# Fitting a minibinder to a fungal VIT domain

Greasy side chains favor burial, but the backbone beneath them is polar and needs hydrogen-bond partners once water is displaced. A binder faces both demands at this site on a VIT domain-containing protein from Glomeromycetes. The starting design, a 67-residue minibinder, meets it with a helix and a strand. All structures and binding outcomes here come from prediction, with nothing measured.

Target sequence: MSTYGLCFSTEIGINPIPLRNVIIGAKIVDMIAEVTIRQTYKNVERDTIEAFYKFPIYEAAAICEFEVEIDGRKIKGIVKESKEAAKEYTEEVQKGHGAYLLESESEDVFQCSVGNITSGQTVVIKITYVTELKHDSESEKI

Starting binder: QNSRSSSEKLLDMLREFRRILRDLILNEDLENLIIEIEGTYNDDDGEKERRITIRYPDGSERIIIIQ

Structure prediction before any mutation:
């Protein structure tokens, strides 16, 4: 089981931060799509939480921009492509996705620390990626 | 797992977006076309509405509402 989006850790596990809004935009030119996804989250915990962000990277996608806005303050990240597969060294490698058999393929995950989010704060995540739109429709790995 | 988590909501939106994009590729000639696609998920009022807006280069729009 994988948790994506803006998250924080507790002693019991990883909890997602409530998602309030998602806007996805794409510009398509010559079978190349530039996709921008803006996600709005709100910390509804009574305590400050330390947040991090996870986003699935599909085989044909390259992430080129990552930006975090916390109550109007923008932090633009420099993104280096991460090809590190999401490996589970646990024996329970059956994450419903067959990820364990493909450790060498398609399970790339972008992850970035966001920092402390105080109670009631709104966080806007903006991630931009580029992908090629060609080829057979059965390849649903995007 | 009572209500859908934010993770599930995000993945659902991404999946629907990719499905719509794939359908556009199969049914439209995109080689000489610039299309802006906008999808929205709003959970602020307890109402869940997914809206996909497709803008064509000539300025026309198509809005698809998924409930």
């Amino acid at each position: 089981m994988s948790t994506y989006g803006l998250c924080f850790s507790t002693e019991i596990g990883i909890n997602p931060i409530p998602l309030r809004n998602v806007i996805i935009g794409a510009k398509i030119v010559d079978m190349i799509a530039e996709v921008t996804i803006r996600q709005t989250y709100k910390n509804v915990e009574r305590d400050t939480i330390e947040a991090f962000y996870k986003f699935p990277i599909y085989e044909a996608a390259a992430i080129c921009e990552f930006e975090v806005e916390i109550d109007g303050r923008k932090i633009k990240g420099i993104v280096k492509e991460s090809k590190e597969a999401a490996k589970e060294y646990t024996e329970e490698v059956q994450k419903g996705h067959g990820a364990y058999l493909l450790e060498s393929e398609s399970e790339d995950v972008f992850q970035c620390s966001v920092g402390n989010i105080t109670s009631g704060q709104t966080v806007v995540i903006k991630i931009t990626y580029v992908t090629e739109l060609k080829h057979d429709s059965e390849s649903e790995k995007i | 797992q009572n209500s859908r988590s934010s993770s599930e909501k995000l993945l659902d939106m991404l999946r629907e977006f990719r499905r719509i994009l794939r359908d556009l590729i199969l049914n439209e000639d995109l080689e000489n076309l610039i299309i802006e696609i906008e999808g929205t998920y709003n959970d602020d009022d307890g109402e869940k509405e997914r809206r996909i807006t497709i803008r064509y280069p000539d300025g026309s729009e198509r809005i698809i509402i998924i409930q």

Each trial mutates the running best and is compared with it. Residues belong to the binder unless marked as the target's.

## Trial 1: isoleucine in place of Leu11, arginine in place of Glu38

Leu11, on the helix, touches target Tyr4. Glu38, on the strand, rests on target Ile23 and pairs its backbone with target Ile24. How does the double mutation fare?

It is predicted to be harmless, and the starting design stays. Ile11 adds target Pro56, while Arg38 keeps the packing but loses the backbone bond, so gain and loss may cancel.

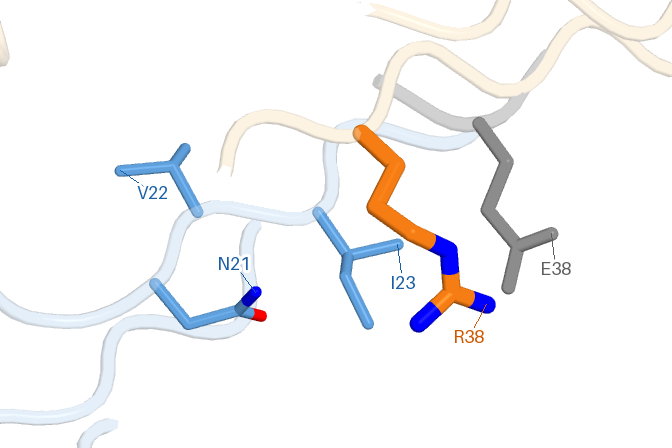
Arginine in place of Glu38 near target Asn21, Val22 and Ile23, with the overlaid old side chain gray, the new one orange and target residues blue. Each close-up shows one of several predicted models, with close polar atoms joined by dashes; some don't hold up in repeat predictions, and the text doesn't count them.

## Trial 2: alanine in place of Met13, glutamine in place of Glu38

What happens on shortening helix residue Met13, which covers target Val22, and neutralizing Glu38 beside target Ile23?

Predicted binding is about the same, and neither mutation is kept. Ala13 only grazes the target, and Gln38 retains the packing without the backbone bond. Glutamate's charge seems dispensable at this stage.

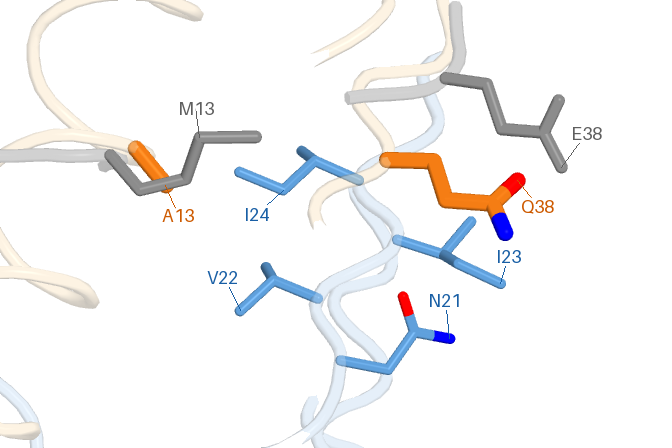
Glutamine in place of Glu38 and alanine in place of Met13, near target Asn21 to Ile24.

## Trial 3: leucine in place of Phe17, lysine in place of Ile37

The helix sets Phe17 against target Ile24, Ala26 and Val35, while Ile37 bonds to the backbone of target Gly25. What does replacing both do?

It is predicted to impair binding. Leu17 no longer reaches target Ala26, and Lys37 pairs with target Ile24 instead. Leucine may underfill the hydrophobic patch, though lysine could share the blame.

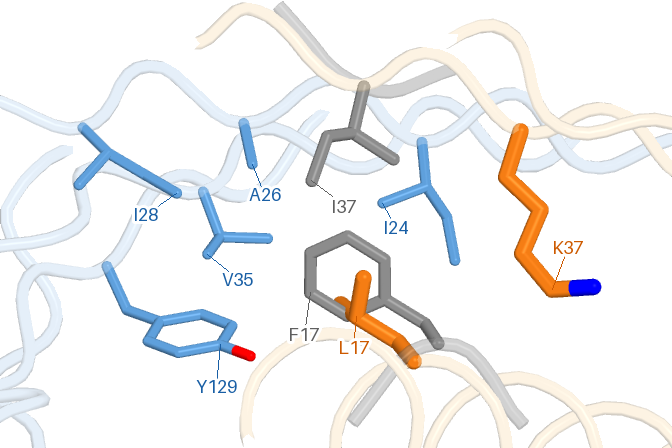
Leucine in place of Phe17 and lysine in place of Ile37, with target Ile24, Ala26, Ile28 and Val35.

## Trial 4: glycine in place of Ser6, phenylalanine in place of Tyr41

Ser6, early in the helix, bonds to the backbone of target Ile17 and Leu19. Strand residue Tyr41 touches target Val22. What follows when both hydroxyls go?

The design outperforms in silico and becomes the running best. Gly6 makes little contact, but Phe41 lies against target Leu19 and Arg20, pairing with the latter's backbone, and Glu38 gains a hydrogen bond to target Asn21. The strand may be better seated, although neither mutation is tested alone.

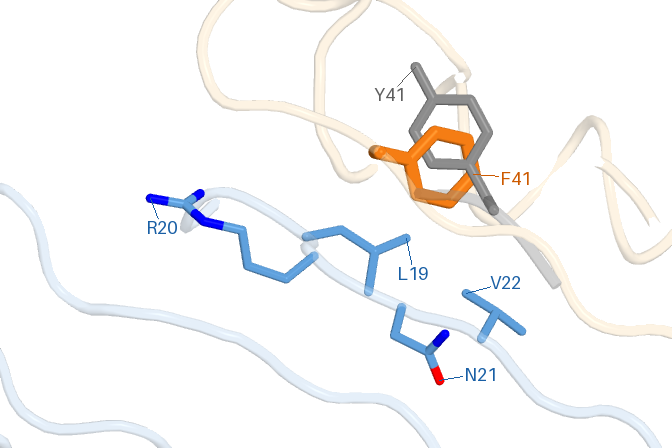
Phenylalanine in place of Tyr41, with target Leu19 to Val22.

## Trial 5: glycine in place of Ser7

Helix residue Ser7 touches target Thr3 and Tyr4 and bonds to the latter's backbone. How does the binder fare without this side chain?

The mutation is predicted to be harmful. Gly7 merely brushes target Tyr4 and Gly5. The lost hydrogen bond is a likely cause, and glycine may also loosen the helix.

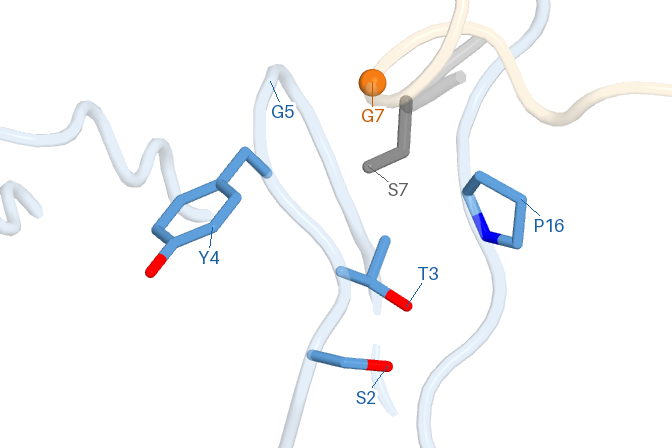
Glycine in place of Ser7, with target Ser2 to Gly5 and Pro16.

## Trial 6: threonine in place of Met13, tyrosine in place of Phe17, alanine in place of Gly39

Met13 covers target Val22, Phe17 fills the patch around target Ile24, and strand residue Gly39 bonds through its backbone to target Asn21 and Val22. What comes of changing all three?

Together they are predicted to be harmless, and the running best stands. Tyr17 and Ala39 preserve their contacts, and Thr13 adds target Ile24. Opposing effects could be hidden here.

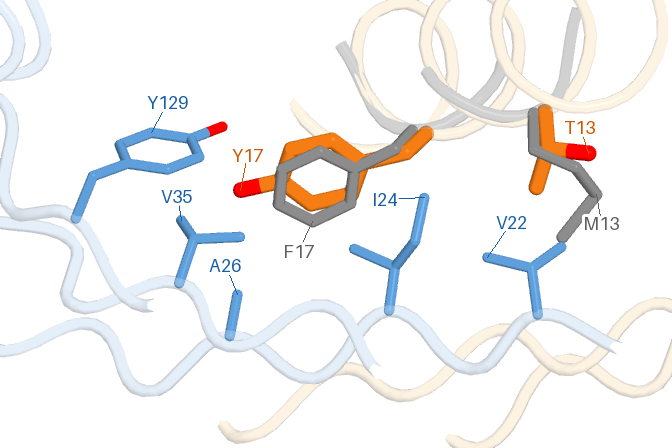
Tyrosine in place of Phe17 and threonine in place of Met13, with target Val22, Ile24, Ala26 and Val35.

## Trial 7: glycine in place of Asn32

At the start of the strand, Asn32 pairs its backbone with target Ile28. Does removing its side chain matter?

It is predicted to improve binding, and Gly32 is carried forward. The pairing persists, while neighboring Glu31 now touches target Val29 and bonds to the backbone of target Asp30. Glycine's flexibility probably lets the adjoining loop settle closer.

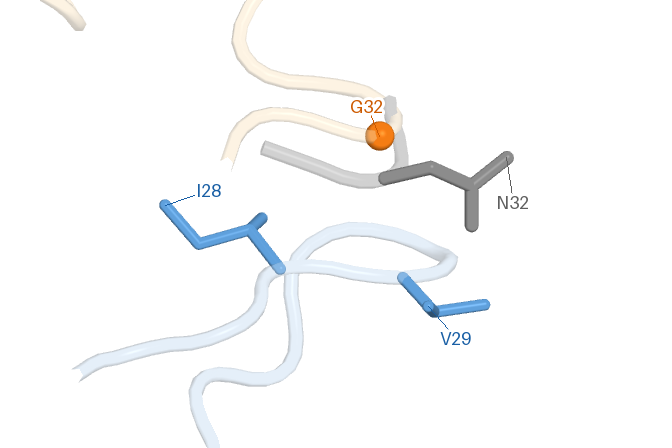
Glycine in place of Asn32, beside target Ile28 and Val29.

## Trial 8: phenylalanine in place of Leu33, methionine in place of Ile37

These strand residues pair through their backbones with target Ile28 and Ile24, respectively. How do other hydrophobic side chains perform?

They underperform in silico. Both pairings survive, but Phe17 loses target Val35 and Ser5 loses target Pro16. The new side chains may disturb how the helix sits on the strand.

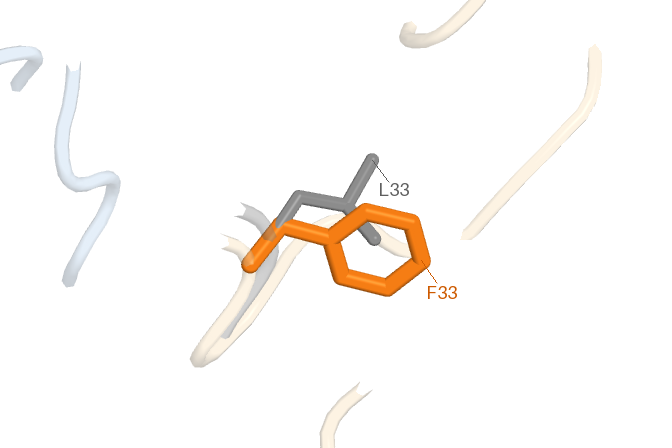
Phenylalanine in place of Leu33, with no target residue close enough to draw.

## Trial 9: threonine in place of Met13

What does this mutation do by itself, at the residue covering target Val22?

It is predicted to be harmful. Thr13 touches target Val22 and Ile24, so the local contacts do not explain the result. Threonine suits helices poorly, which could matter and may have masked a benefit in trial 6.

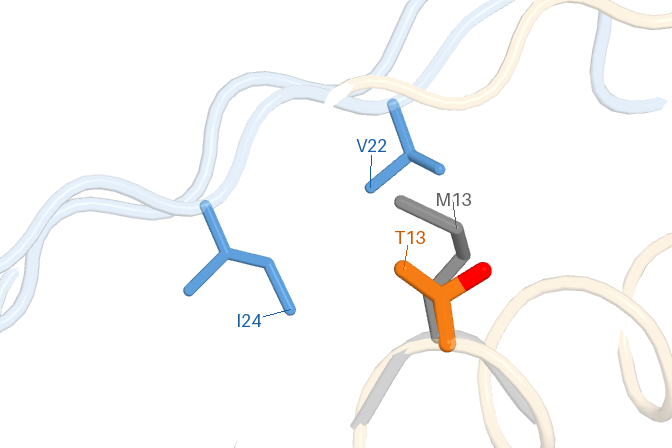
Threonine in place of Met13, with target Val22 and Ile24.

## Trial 10: arginine in place of Ser7, glutamate in place of Lys9

Ser7 bonds to target Tyr4 and touches target Thr3 and Pro16, while Lys9 skims target Leu19. What effect do these new charges on the helix have?

They are predicted to impair binding severely. Arg7 loses target Tyr4, hydrogen bond included, and Glu9 remains peripheral. Arginine seems a poor substitute for the compact hydroxyl, though the charge reversal may contribute.

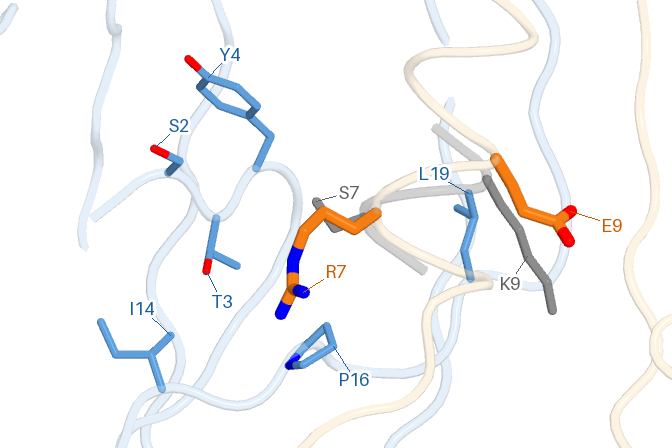
Arginine in place of Ser7 and glutamate in place of Lys9, near target Thr3, Tyr4, Pro16 and Leu19.

## Trial 11: tyrosine in place of Gly39

Gly39 meets target Asn21 and Val22 through its backbone. What happens when it gains an aromatic ring?

The design underperforms badly in silico. The backbone bonds remain, so the contacts offer no clear explanation. Since alanine is tolerated in trial 6, crowding is plausible.

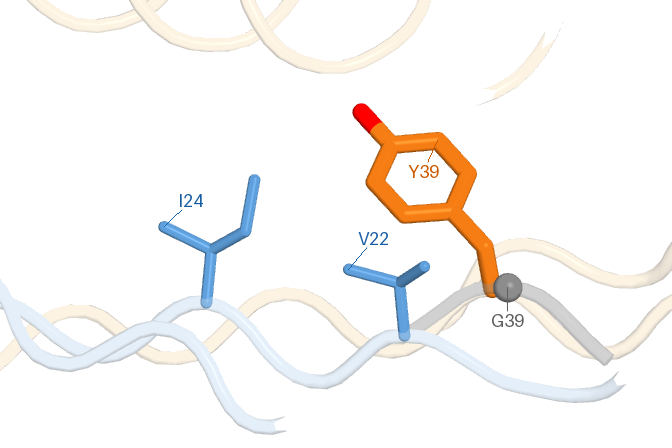
Tyrosine in place of Gly39, with target Val22 and Ile24.

## Trial 12: arginine in place of Glu31, proline in place of Glu38

Loop residue Glu31 touches target Val29 and bonds to the backbone of target Asp30, close to its like charge. Glu38 engages target Asn21 and Ile23. How does this pair fare?

It is predicted to be very harmful. Both new residues lose their hydrogen bonds and scarcely reach the target. Arginine forms no salt bridge, and proline probably distorts the strand.

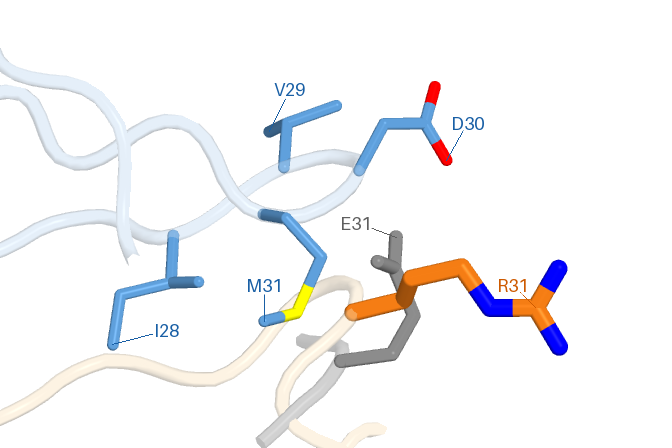
Arginine in place of Glu31, near target Ile28 to Met31.

## Trial 13: tyrosine in place of Ser7, valine in place of Leu14, glycine in place of Ile34

Ser7 bonds to target Tyr4, helix residue Leu14 leans on target Phe55, and strand residue Ile34 grazes target Ala26 and Lys27. What do the three mutations bring?

They are predicted to impair binding greatly, and the binder shifts position. Tyr7 touches target Tyr4 and Pro56 without the hydrogen bond, Val14 trades target Phe55 for Ile24, and Gly34 has no lasting contact. Altered bulk may displace the helix.

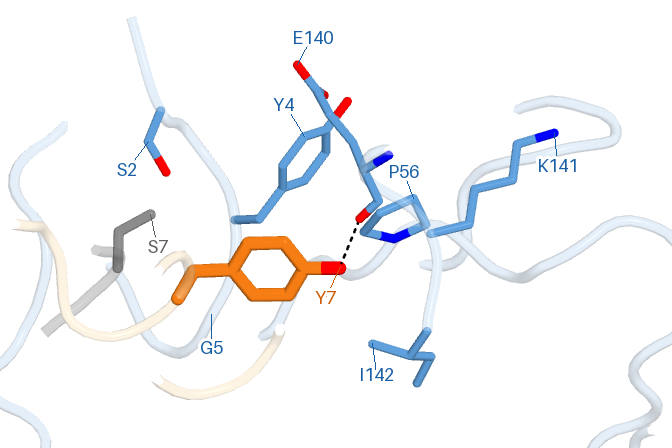
Tyrosine in place of Ser7, near target Tyr4, Gly5 and Pro56.

## Trial 14: leucine in place of Met13, methionine in place of Leu14, valine in place of Phe41

Met13 covers target Val22, Leu14 meets target Phe55, and Phe41 lies on target Leu19 and Arg20. Are these hydrophobic residues interchangeable with others?

This combination underperforms by a wide margin in silico. Each position keeps its partners, and Met14 adds target Ile37, but Glu38 and Gly39 lose their bonds to target Asn21. The repacking may unsettle the strand.

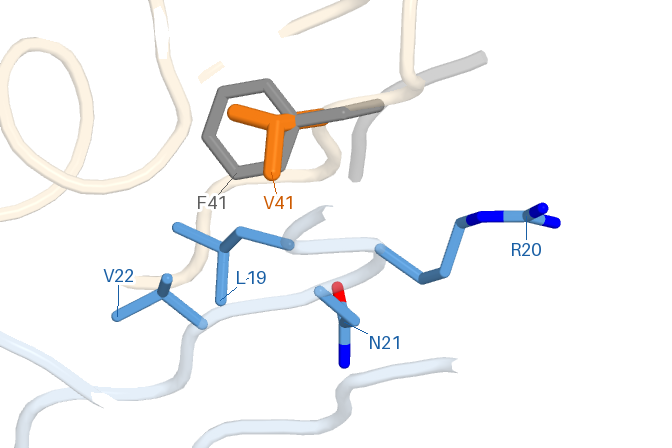
Valine in place of Phe41, with target Leu19 to Val22.

## Trial 15: alanine in place of Ser7, valine in place of Ile37

What results from trimming both Ser7, bonded to target Tyr4, and Ile37, paired with target Ile24?

The trimming is predicted to be harmful. Val37 keeps its pairing, and Ala7 touches target Thr3 and Tyr4 without a hydrogen bond. Every replacement of Ser7 loses that bond, suggesting the hydroxyl matters, though valine may contribute here.

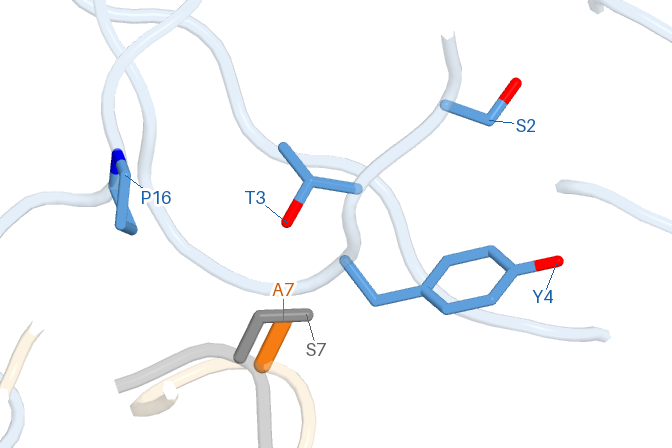
Alanine in place of Ser7, with target Ser2, Thr3, Tyr4 and Pro16.

## Trial 16: tyrosine in place of Phe17, asparagine in place of Glu31, alanine in place of Gly39

Phe17 covers target Ile24, Ala26 and Val35, Glu31 sits by target Val29 and Asp30, and Gly39 bonds to target Asn21 and Val22. How does this set compare?

It is predicted to be helpful, and all three join the running best. Tyr17 and Ala39 hold their contacts, and Leu21 gains target Leu133. Asn31 gives up target Val29 but keeps the bond to target Asp30 without the like charge. Eased repulsion is plausible, though no mutation is isolated.

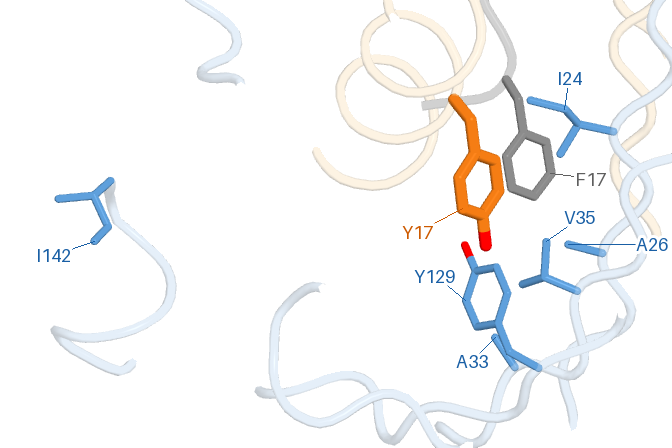
Tyrosine in place of Phe17, with target Ile24, Ala26, Val35 and Tyr129.

## Trial 17: lysine in place of Asn31, aspartate in place of Glu38, histidine in place of Phe41

Asn31 bonds to target Asp30, Glu38 to target Asn21, and Phe41 to target Arg20. What happens when all three change?

The mutations are predicted to be highly harmful, and the binder moves. Lys31 and Asp38 make only glancing contact, while His41 pairs with target Val22 instead. The strand appears to slip out of register.

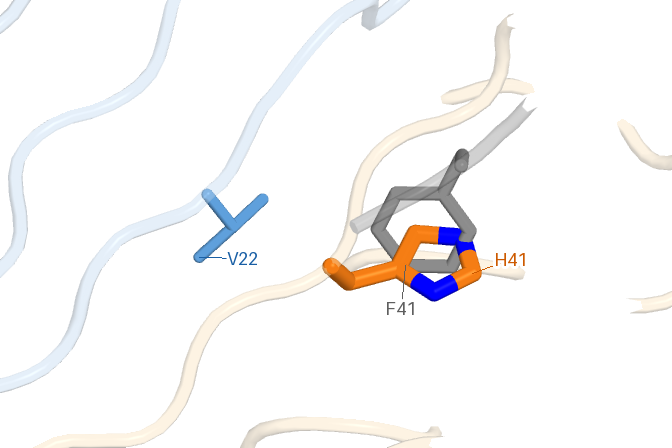
Histidine in place of Phe41, beside target Val22.

## Trial 18: glycine in place of Tyr17, valine in place of Ile25, serine in place of Asp43

Tyr17 fills the patch around target Ile24, helix residue Ile25 brushes target Lys134, and loop residue Asp43 forms a salt bridge with target Arg20. How do smaller residues fare?

They underperform heavily in silico. Val25 gains target Met31, Leu133 and His135, but Gly17 and Ser43 have no stable contact. Losing both the ring and the salt bridge probably outweighs the gain.

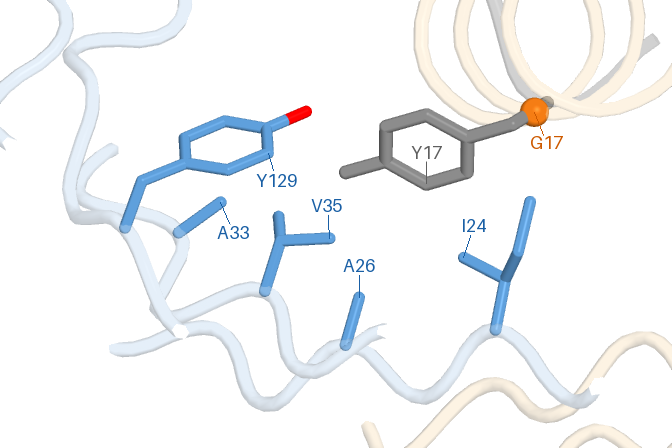
Glycine in place of Tyr17, with target Ile24, Ala26, Val35 and Tyr129.

## Trial 19: proline in place of Leu10, leucine in place of Glu38

Helix residue Leu10 rests on target Tyr4 and Gln39, while Glu38 engages target Asn21 and Ile23. What do these mutations do?

They are predicted to impair binding drastically, leaving no reliable bound arrangement. Proline probably disrupts the helix, and leucine's side chain cannot hydrogen-bond.

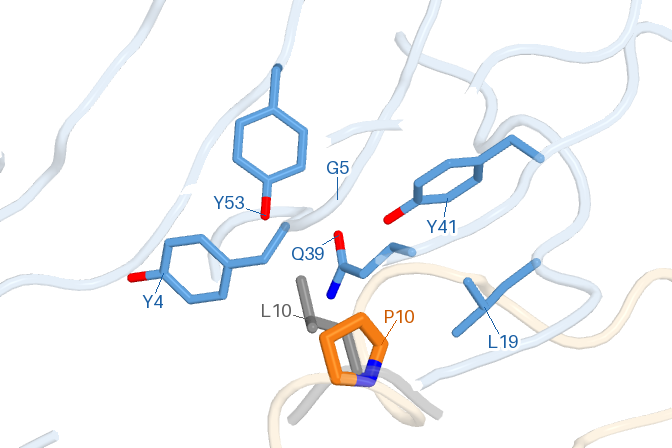
Proline in place of Leu10, near target Tyr4, Leu19 and Gln39.

## The overall best design

The design from trial 16 carries Gly6, Tyr17, Asn31, Gly32, Ala39 and Phe41. It far outperforms the start in silico, with a confidently modelled interface.

Final binder: QNSRSGSEKLLDMLREYRRILRDLILNEDLNGLIIEIEATFNDDDGEKERRITIRYPDGSERIIIIQ

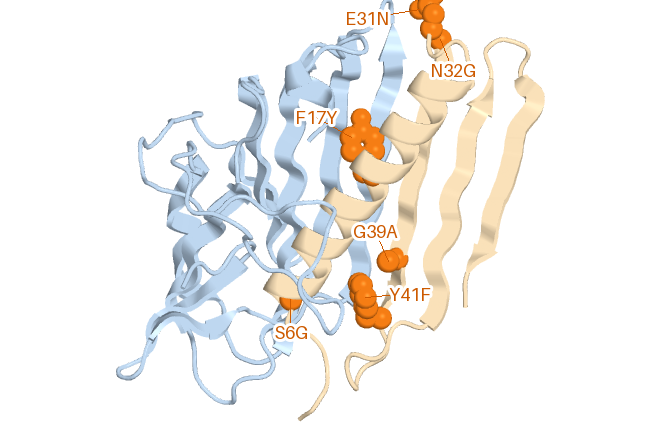
The whole final complex, with the target pale blue, the binder pale orange and the side chains that differ from the start as orange spheres.

## What does this target want from a binder?

The predictions favor a strand, spanning binder positions 32 to 41, that pairs with the target backbone from Ile28 to Arg20. They favor glycine at 32, a small residue at 39 and phenylalanine at 41. Glu38 and Thr40 supply hydrogen bonds to target Asn21. In the flanking loops, neutral Asn31 bonds to target Asp30, while Asp43 and Asp45 form salt bridges with target Arg20.

On the helix, the predictions favor serine at 7 for the backbone of target Tyr4, and an aromatic ring at 17 over target Ile24, Ala26 and Val35. Hydrophobic Leu10, Leu11, Met13, Leu14 and Leu21 complete that face.

They disfavor glycine at 7, threonine at 13 and tyrosine at 39. With less certainty, since these changes come in combinations, they also argue against proline in the helix or strand, a smaller residue at 17 and a long positive side chain at 31.